Engineer: The target is a DUF4359 domain-containing protein from Rhodothermus, possibly a single domain of it: MRIGLVLLLTVAGVLYLYNPKPRAFEEYVRNRAAEHLQQELGSSAVGRAFADAGADLAAVLARKAARRDNYYLWSIYTVDPDGDDGEKDYWRFLGIGGQFFLIERPVR

The starting binder is a nanobody: DVQLQESGGGLVQAGGSLRLSCAASGSISSFLMMGWWRQAPGKEREFVARIIGDDKTKLADSVKGRFTISIDSAENTLALQMNRLKPEDTAVYYCFAWSFGSYWGQGTQVTVSS

In silico complex, binder last:
């Protein structure tokens, strides 16, 4: 049916355009950290602690902490701060539709 | 769950030094950010220092030049070196870690007598 094919191609096209890129993930991590700590500690304390944290987090993620596996309509972001692929001490996020969802956490 | 344990607190004379340590139940390098916060009696918990990765540090203005935050890879601990201590530094010091969730230690008392 032609209508079904058009809808499928439209959905795929939207997912492709909204497949979040590394800068979006870096911003997500910065914002999640800030929001989480603001709720626990209050805005003024968080502001001083995070005055330049976004840039520092982005640098750590870009250099060694995060890897993107791109599947065209979505991506998987793996955060492994110590860089040891043999250990289950990483975090994984699904990046889809411009959003991020935690799908795997470290085994401790 | 991840557990954080502080050590190194105590009583010290003004002008003295202390080194606080924080150990985690797992690898300390698995956190994106770690830090130290403190709370004096009758006051809100306040930021002292944080480190991102192992070299991106920020300290509160009140402790700059006196305190140093670092990760000690050999000991697998977060450290806070506190020099030229003042009575105003008297507080409970809390270890803090973050990696898509926050983790707090139980706190260690630091008392600086004049």
């Amino acid at each position: 049916m032609r209508i079904g094919l058009v809808l499928l191609l439209t959905v795929a096209g939207v997912l492709y355009l909204y497949n979040p890129k590394p800068r979006a993930f870096e911003e997500y991590v910065r914002n999640r950290a800030a929001e989480h700590l603001q709720q626990e500690l209050g805005s003024s304390a968080v502001g001083r602690a995070f005055a330049d944290a976004g840039a520092d987090l982005a640098a750590v993620l870009a250099r060694k902490a995060a890897r993107r596996d791109n599947y065209y309509l979505w991506s998987i972001y793996t955060v492994d701060p110590d860089g040891d692929d043999g250990e289950k001490d990483y975090w994984r996020f699904l990046g889809i539709g411009g959003q991020f969802f935690l799908i795997e956490r470290p085994v401790r | 769950d991840v557990q954080l344990q502080e050590s190194g607190g105590g009583l010290v004379q003004a002008g003295g030094s202390l080194r606080l340590s924080c150990a985690a139940s797992g690898s300390i390098s698995s956190f994106l950010m770690m830090g130290w916060w403190r709370q004096a009696p009758g006051k809100e918990r306040e930021f002292v220092a944080r480190i991102i990765g192992d070299d991106k540090t920020k300290l509160a203005d009140s402790v700059k030049g006196r305190f140093t935050i670092s990760i000690d890879s050999a000991e697998n601990t977060l450290a806070l070196q506190m020099n030229r201590l003042k009575p105003e530094d008297t507080a409970v010091y809390y270890c803090f870690a973050w990696s898509f969730g926050s983790y707090w230690g139980q706190g260690t008392q630091v008392t600086v007598s004049s």

Where does it sit?

Analyst: Across a helical surface of the target, from Val29 to Leu57, and a neighboring patch containing Val79, Trp91 and Phe93. All three CDRs and part of the framework make contact. Numbering is sequential along each chain, with no antibody scheme. All structures and effects here are predictions, and real binding may differ.

Engineer: What does the mutation S102I do in CDR3?

Analyst: Computed binding goes up. The binder's serine donates a hydrogen bond to target Glu40, whereas isoleucine lies against His36, Leu37 and Glu40. Covering more of that helix probably outweighs the lost bond. This becomes the parent sequence, the best so far and the basis for the next step.

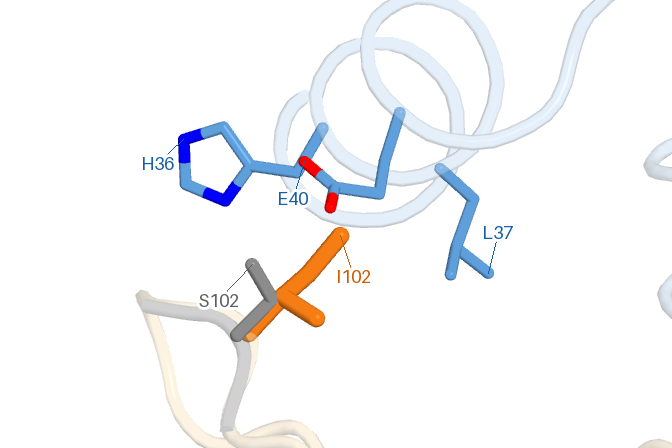
S102I beside target His36, Leu37 and Glu40, with the old side chain gray, the new one orange and target residues blue. Dashes in these pictures mark polar contacts in a single prediction; the text goes by what most predictions agree on, which may be fewer bonds.

Engineer: What about W98F with F100L, also in CDR3?

Analyst: The pair is predicted to diminish binding sharply, and the binder shifts position. Phenylalanine cannot make the tryptophan's hydrogen bond to target His36, and it leaves Val29 and Arg32. Leucine keeps target Val79 and Trp91 but loses Val29 and Phe93. Both side chains shrink, and either could be responsible.

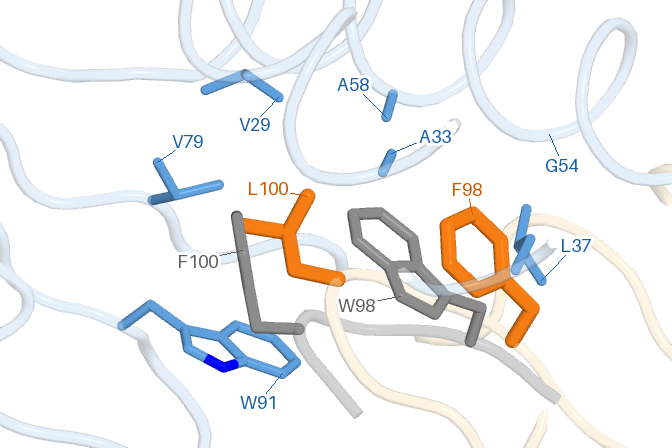
W98F and F100L with target Val29, Ala33, Leu37, Val79 and Trp91.

Engineer: And I52V in CDR2?

Analyst: Computed binding holds about level. Valine gives up target Ala53 but still meets Asp56 and Leu57, so isoleucine's extra carbon seems dispensable. The parent sequence stays as it is.

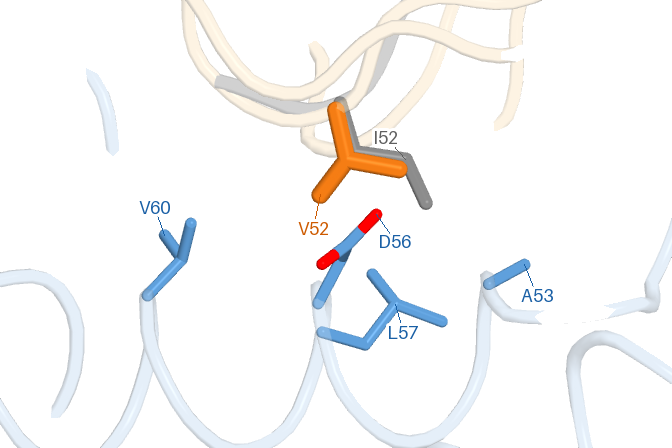
I52V near target Ala53, Asp56, Leu57 and Val60.

Engineer: Suppose I52V comes with D54E in CDR2, plus S30M and M33I in CDR1?

Analyst: That is expected to be a stronger binder, and all four mutations enter the parent sequence. Binder position 30 trades a hydrogen bond with target Arg108 for methionine's contacts with Asp89, Trp91 and Pro106. The binder's Ile33 retains target Phe50, its Val52 behaves as before, and position 54 has no steady partner either way. The methionine's added coverage is a plausible cause, but it is not isolated.

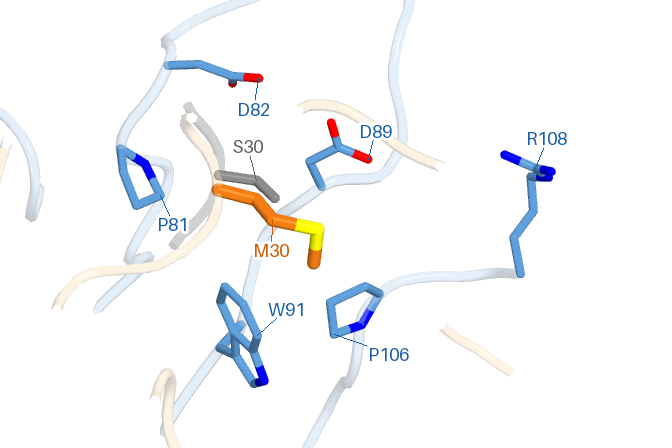
S30M among target Asp89, Trp91, Pro106 and Arg108.

Engineer: How does F100Y fare in CDR3?

Analyst: Computed binding goes down a long way. The ring still touches target Val29, Trp91 and Phe93 but loses Val79. Tyrosine adds only a hydroxyl, so this largely nonpolar pocket seems to lack room or a partner for it.

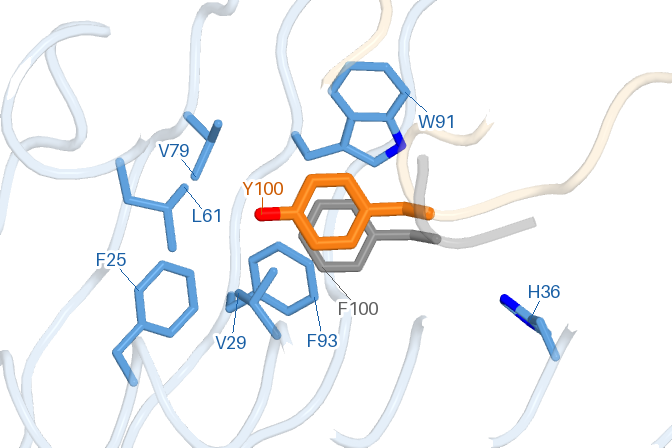
F100Y amid target Val29, Val79, Trp91 and Phe93.

Engineer: What happens with K58Y in CDR2?

Analyst: It is predicted to diminish binding. The binder's lysine hydrogen-bonds to the backbone of target Arg48, while tyrosine finds no lasting contact. The binder also moves, with its Ile33 leaving target Phe50. The long, flexible amine may help hold this edge in place.

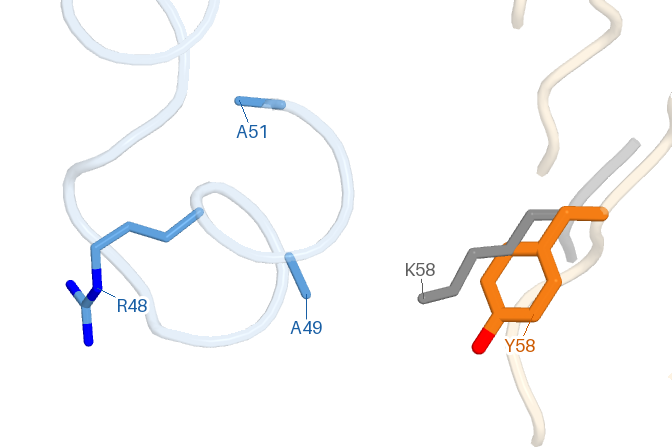
K58Y beside target Arg48, Ala49 and Ala51.

Engineer: Take F31L in CDR1 with K56A in CDR2.

Analyst: Computed binding is essentially unchanged, so neither is kept. Binder position 31 has no steady contact with either side chain. Alanine touches target Asp56 just as the lysine does, suggesting that the lysine's charge contributes little.

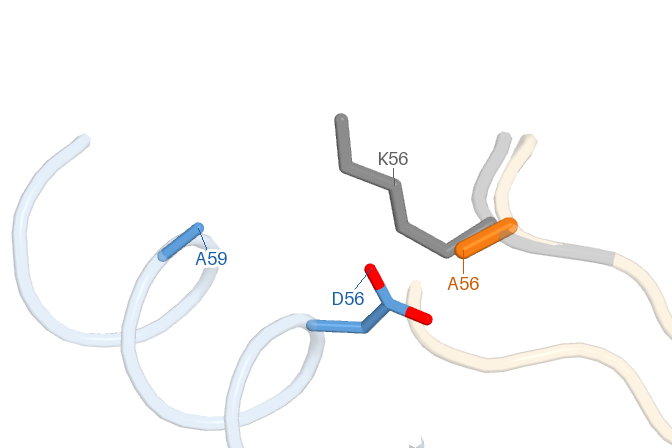
K56A near target Asp56 and Ala59.

Engineer: What does S99K do in CDR3?

Analyst: It is expected to be a much weaker binder. The serine rests against target Trp91, but lysine only grazes Pro81, Asp89 and Trp91. The binder's Met30 also loses Trp91, so the longer side chain may crowd its neighbor.

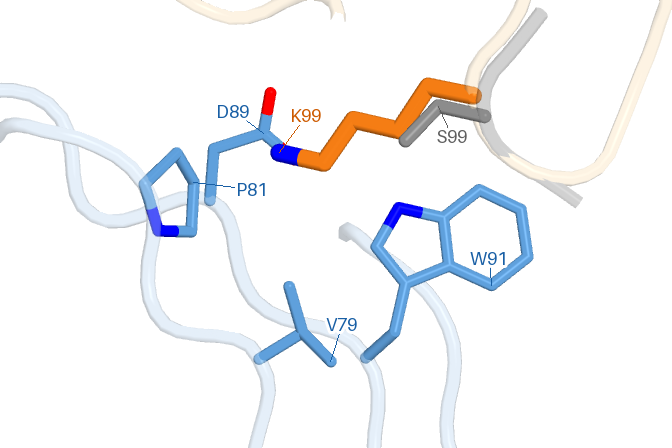
S99K with target Val79, Pro81, Asp89 and Trp91.

Engineer: How about I33T, R50K, F100W and I102F, spanning all three CDRs?

Analyst: Computed binding goes down steeply, and no reliable placement emerges. In the parent sequence, binder Ile33 and Arg50 both meet target Phe50, and the arginine also bonds to the target's backbone and Asp56. Binder Phe100 fills its pocket, and Ile102 lies on target His36 and Glu40. Tryptophan might overfill the pocket, but without trustworthy new contacts the cause stays open.

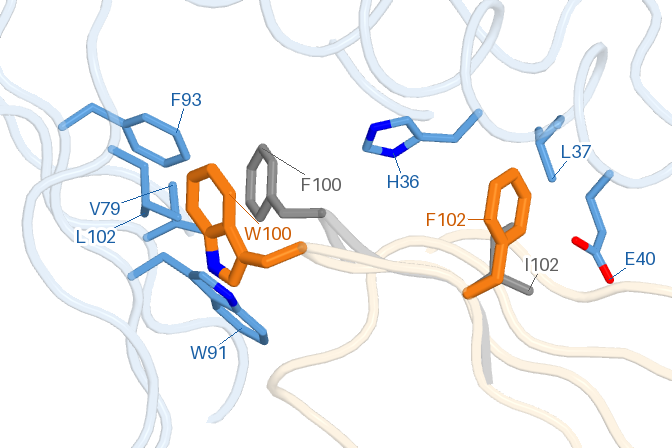
F100W and I102F laid onto the parent sequence's pose, with target His36, Glu40, Val79, Trp91 and Phe93.

Engineer: And R50A and K58R in CDR2, with S99T and I102F in CDR3?

Analyst: Together they are predicted to diminish binding greatly. Alanine keeps target Phe50 but loses the arginine's salt bridge to Asp56 and its hydrogen bonds to the backbone of Ala49 and Ala51. The binder's new Arg58 merely brushes target Ala53, dropping the bond to Arg48. Its Thr99 and Phe102 preserve the old contacts, so suspicion falls on the lost CDR2 bonds, though nothing isolates them.

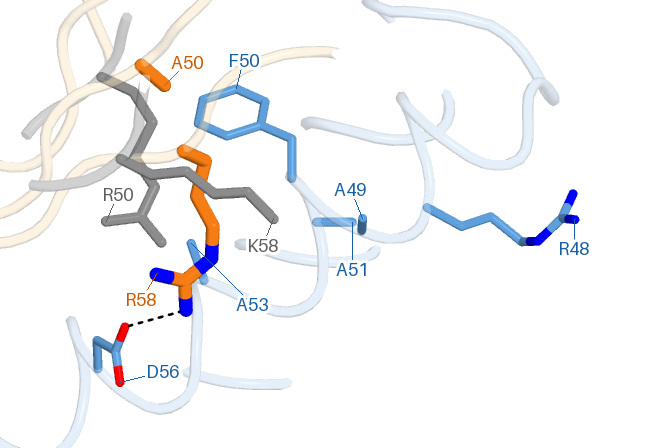
R50A and K58R beside target Arg48, Ala49, Phe50, Ala51, Ala53 and Asp56.

Engineer: What about S99W alone?

Analyst: Computed binding goes down heavily. Tryptophan adds target Val79 and Pro81 to the serine's Trp91 contact, but binder Met30 loses target Trp91 and Pro106, and binder Ser29 loses target Asp82. As with lysine, bulk here appears to come at CDR1's expense.

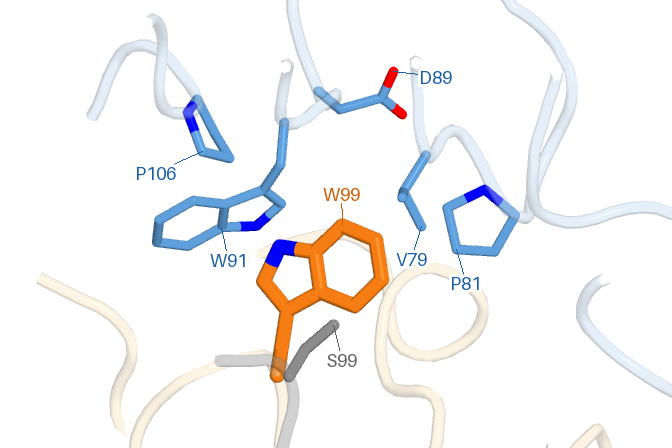
S99W among target Val79, Pro81, Trp91 and Pro106.

Engineer: What follows from L32I in CDR1 and G101P in CDR3?

Analyst: A far weaker binder is expected. Isoleucine keeps target Leu57 but loses Pro81. Proline meets target Trp91, whereas glycine only skims His36, and binder Met30 again loses Trp91. Isoleucine's earlier branch or proline's rigid backbone could each disturb the fit.

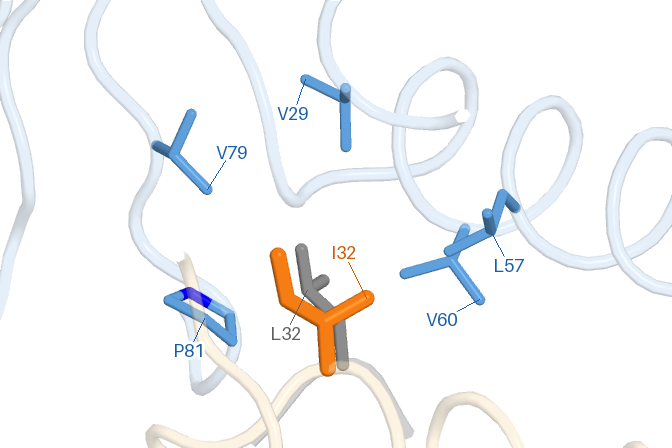
L32I near target Leu57, Val60, Val79 and Pro81.

Engineer: Consider E54L in CDR2 with G101A in CDR3.

Analyst: Computed binding goes down. Binder position 54 still has no steady partner, and alanine, like glycine, hardly reaches target His36. Yet the binder shifts, and its Ile33 leaves target Phe50. The mutated residues' contacts do not explain this, although the loop may need glycine's flexibility.

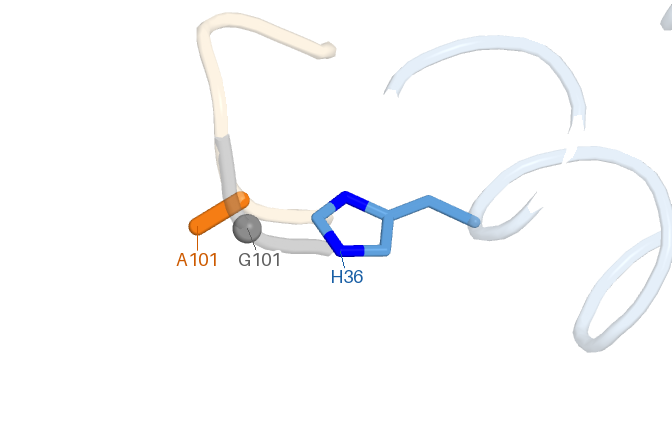
G101A next to target His36.

Engineer: What about V52F in CDR2, with F96G, F100L and G101N in CDR3?

Analyst: The set is predicted to diminish binding severely, leaving no dependable picture of the complex. It enlarges the valine touching target Asp56 and Leu57, removes the ring covering Leu37 and Leu41, shrinks the side chain in the Phe93 pocket and replaces the loop's glycine. Their separate effects cannot be told apart.

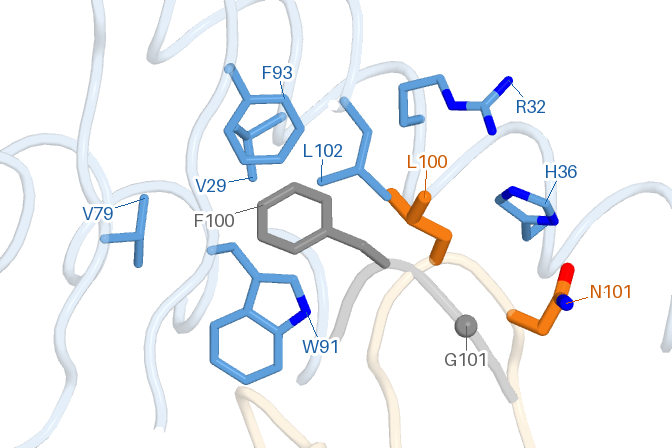
F100L and G101N with target Val29, His36, Val79, Trp91 and Phe93.

Engineer: And K56A paired with M34T in CDR1?

Analyst: This is predicted to boost binding, and both join the parent sequence. Binder position 34 makes no steady contact before or after, and alanine still touches target Asp56. Elsewhere, binder Leu32 gains target Leu61 and binder Lys58 forms a salt bridge with target Asp52, while salt bridges to target Asp56 and Arg63 disappear. K56A with F31L leaves computed binding level, so threonine may act indirectly, but it never appears alone.

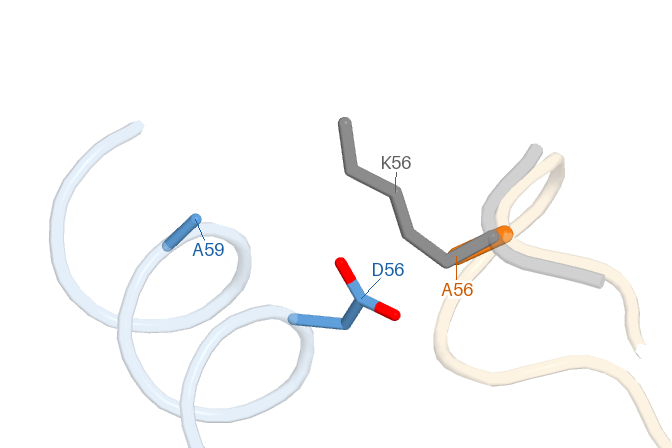
K56A beside target Asp56 and Ala59.

Engineer: How do S29N and L32Y in CDR1 fare with F100I and I102L in CDR3?

Analyst: Computed binding goes down drastically, and the binder's position is too uncertain to read contacts from. In the parent sequence, the serine touches target Asp82, the leucine spans Leu57, Leu61, Val79 and Pro81, and the two CDR3 residues cover the Phe93 pocket and the His36 helix. Reshaping so much nonpolar contact may spoil the fit, but no single mutation can be blamed.

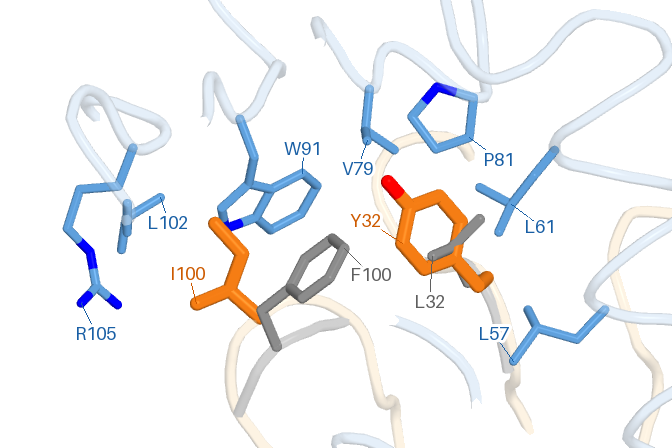
L32Y and F100I laid onto the parent sequence's pose, with target Leu57, Leu61, Val79, Pro81 and Trp91.

Engineer: What about L32F in CDR1, with R50D, G53K and E54G in CDR2?

Analyst: That is expected to be a much weaker binder. Phenylalanine trades target Leu57 for Ala62 and Ala65, and lysine reaches Pro81 where glycine only grazes Val60. Aspartate loses the arginine's bonds to target Asp52 and the Ala49 backbone, and E54G removes a salt bridge to target Lys64. A negative charge near the target's aspartates is a likely liability, though its share is unknown.

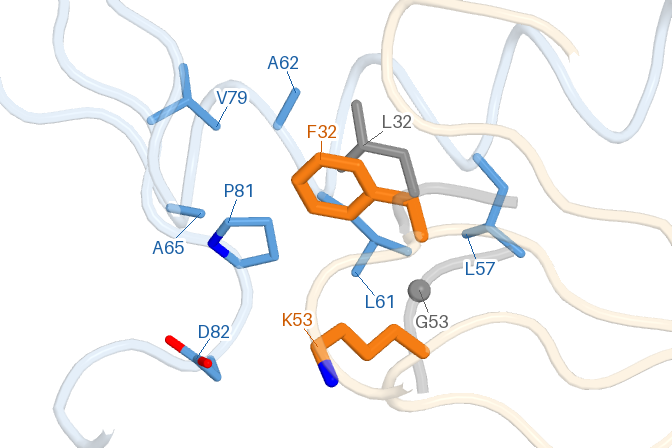
L32F and G53K with target Leu57, Leu61, Ala62, Ala65 and Pro81.

Engineer: Which design is best overall?

Analyst: The one carrying S30M, M33I, M34T, I52V, D54E, K56A and S102I. It is expected to be a far stronger binder than the start, and its predicted interface is confident.

Its sequence is: DVQLQESGGGLVQAGGSLRLSCAASGSISMFLITGWWRQAPGKEREFVARIVGEDATKLADSVKGRFTISIDSAENTLALQMNRLKPEDTAVYYCFAWSFGIYWGQGTQVTVSS

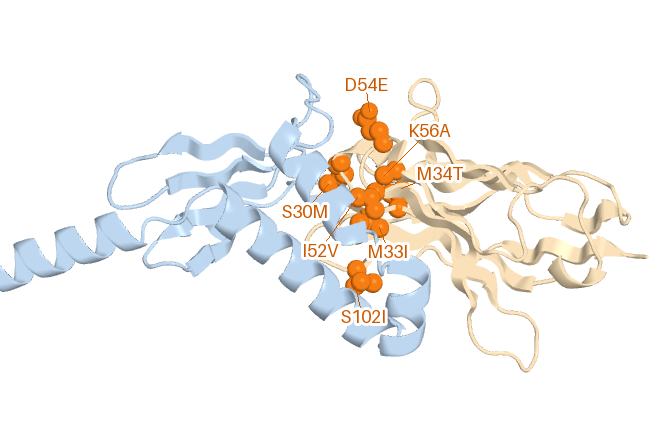
The whole final complex, with the target pale blue, the binder pale orange and side chains that differ from the start as orange spheres.

Engineer: So what does this target want from a binder?

Analyst: The predictions favor well-fitted nonpolar contact, centered on CDR3. Binder position 100 prefers phenylalanine in the pocket of target Val29, Val79, Trp91 and Phe93, and position 102 prefers isoleucine to serine against target His36 and Glu40. Position 99 does best small, and position 58 favors lysine over tyrosine. Position 52 accepts valine or isoleucine.

Evidence from combined mutations is less certain. It supports binder Trp98 bonding to target His36, Met30 on target Trp91, Leu32 between target Leu57 and Pro81, Arg50 facing the target's Ala49 backbone and nearby aspartates, and glycine at 101. The binder's Trp37, Phe96 and Trp104 cover the target around Leu41, though their individual importance is untested.

The predictions argue against a hydroxyl on the binder's ring at 100, bulk at 99, and giving up the backbone hydrogen bonds from 50 and 58. They also disfavor extra contacts that displace a well-placed neighbor.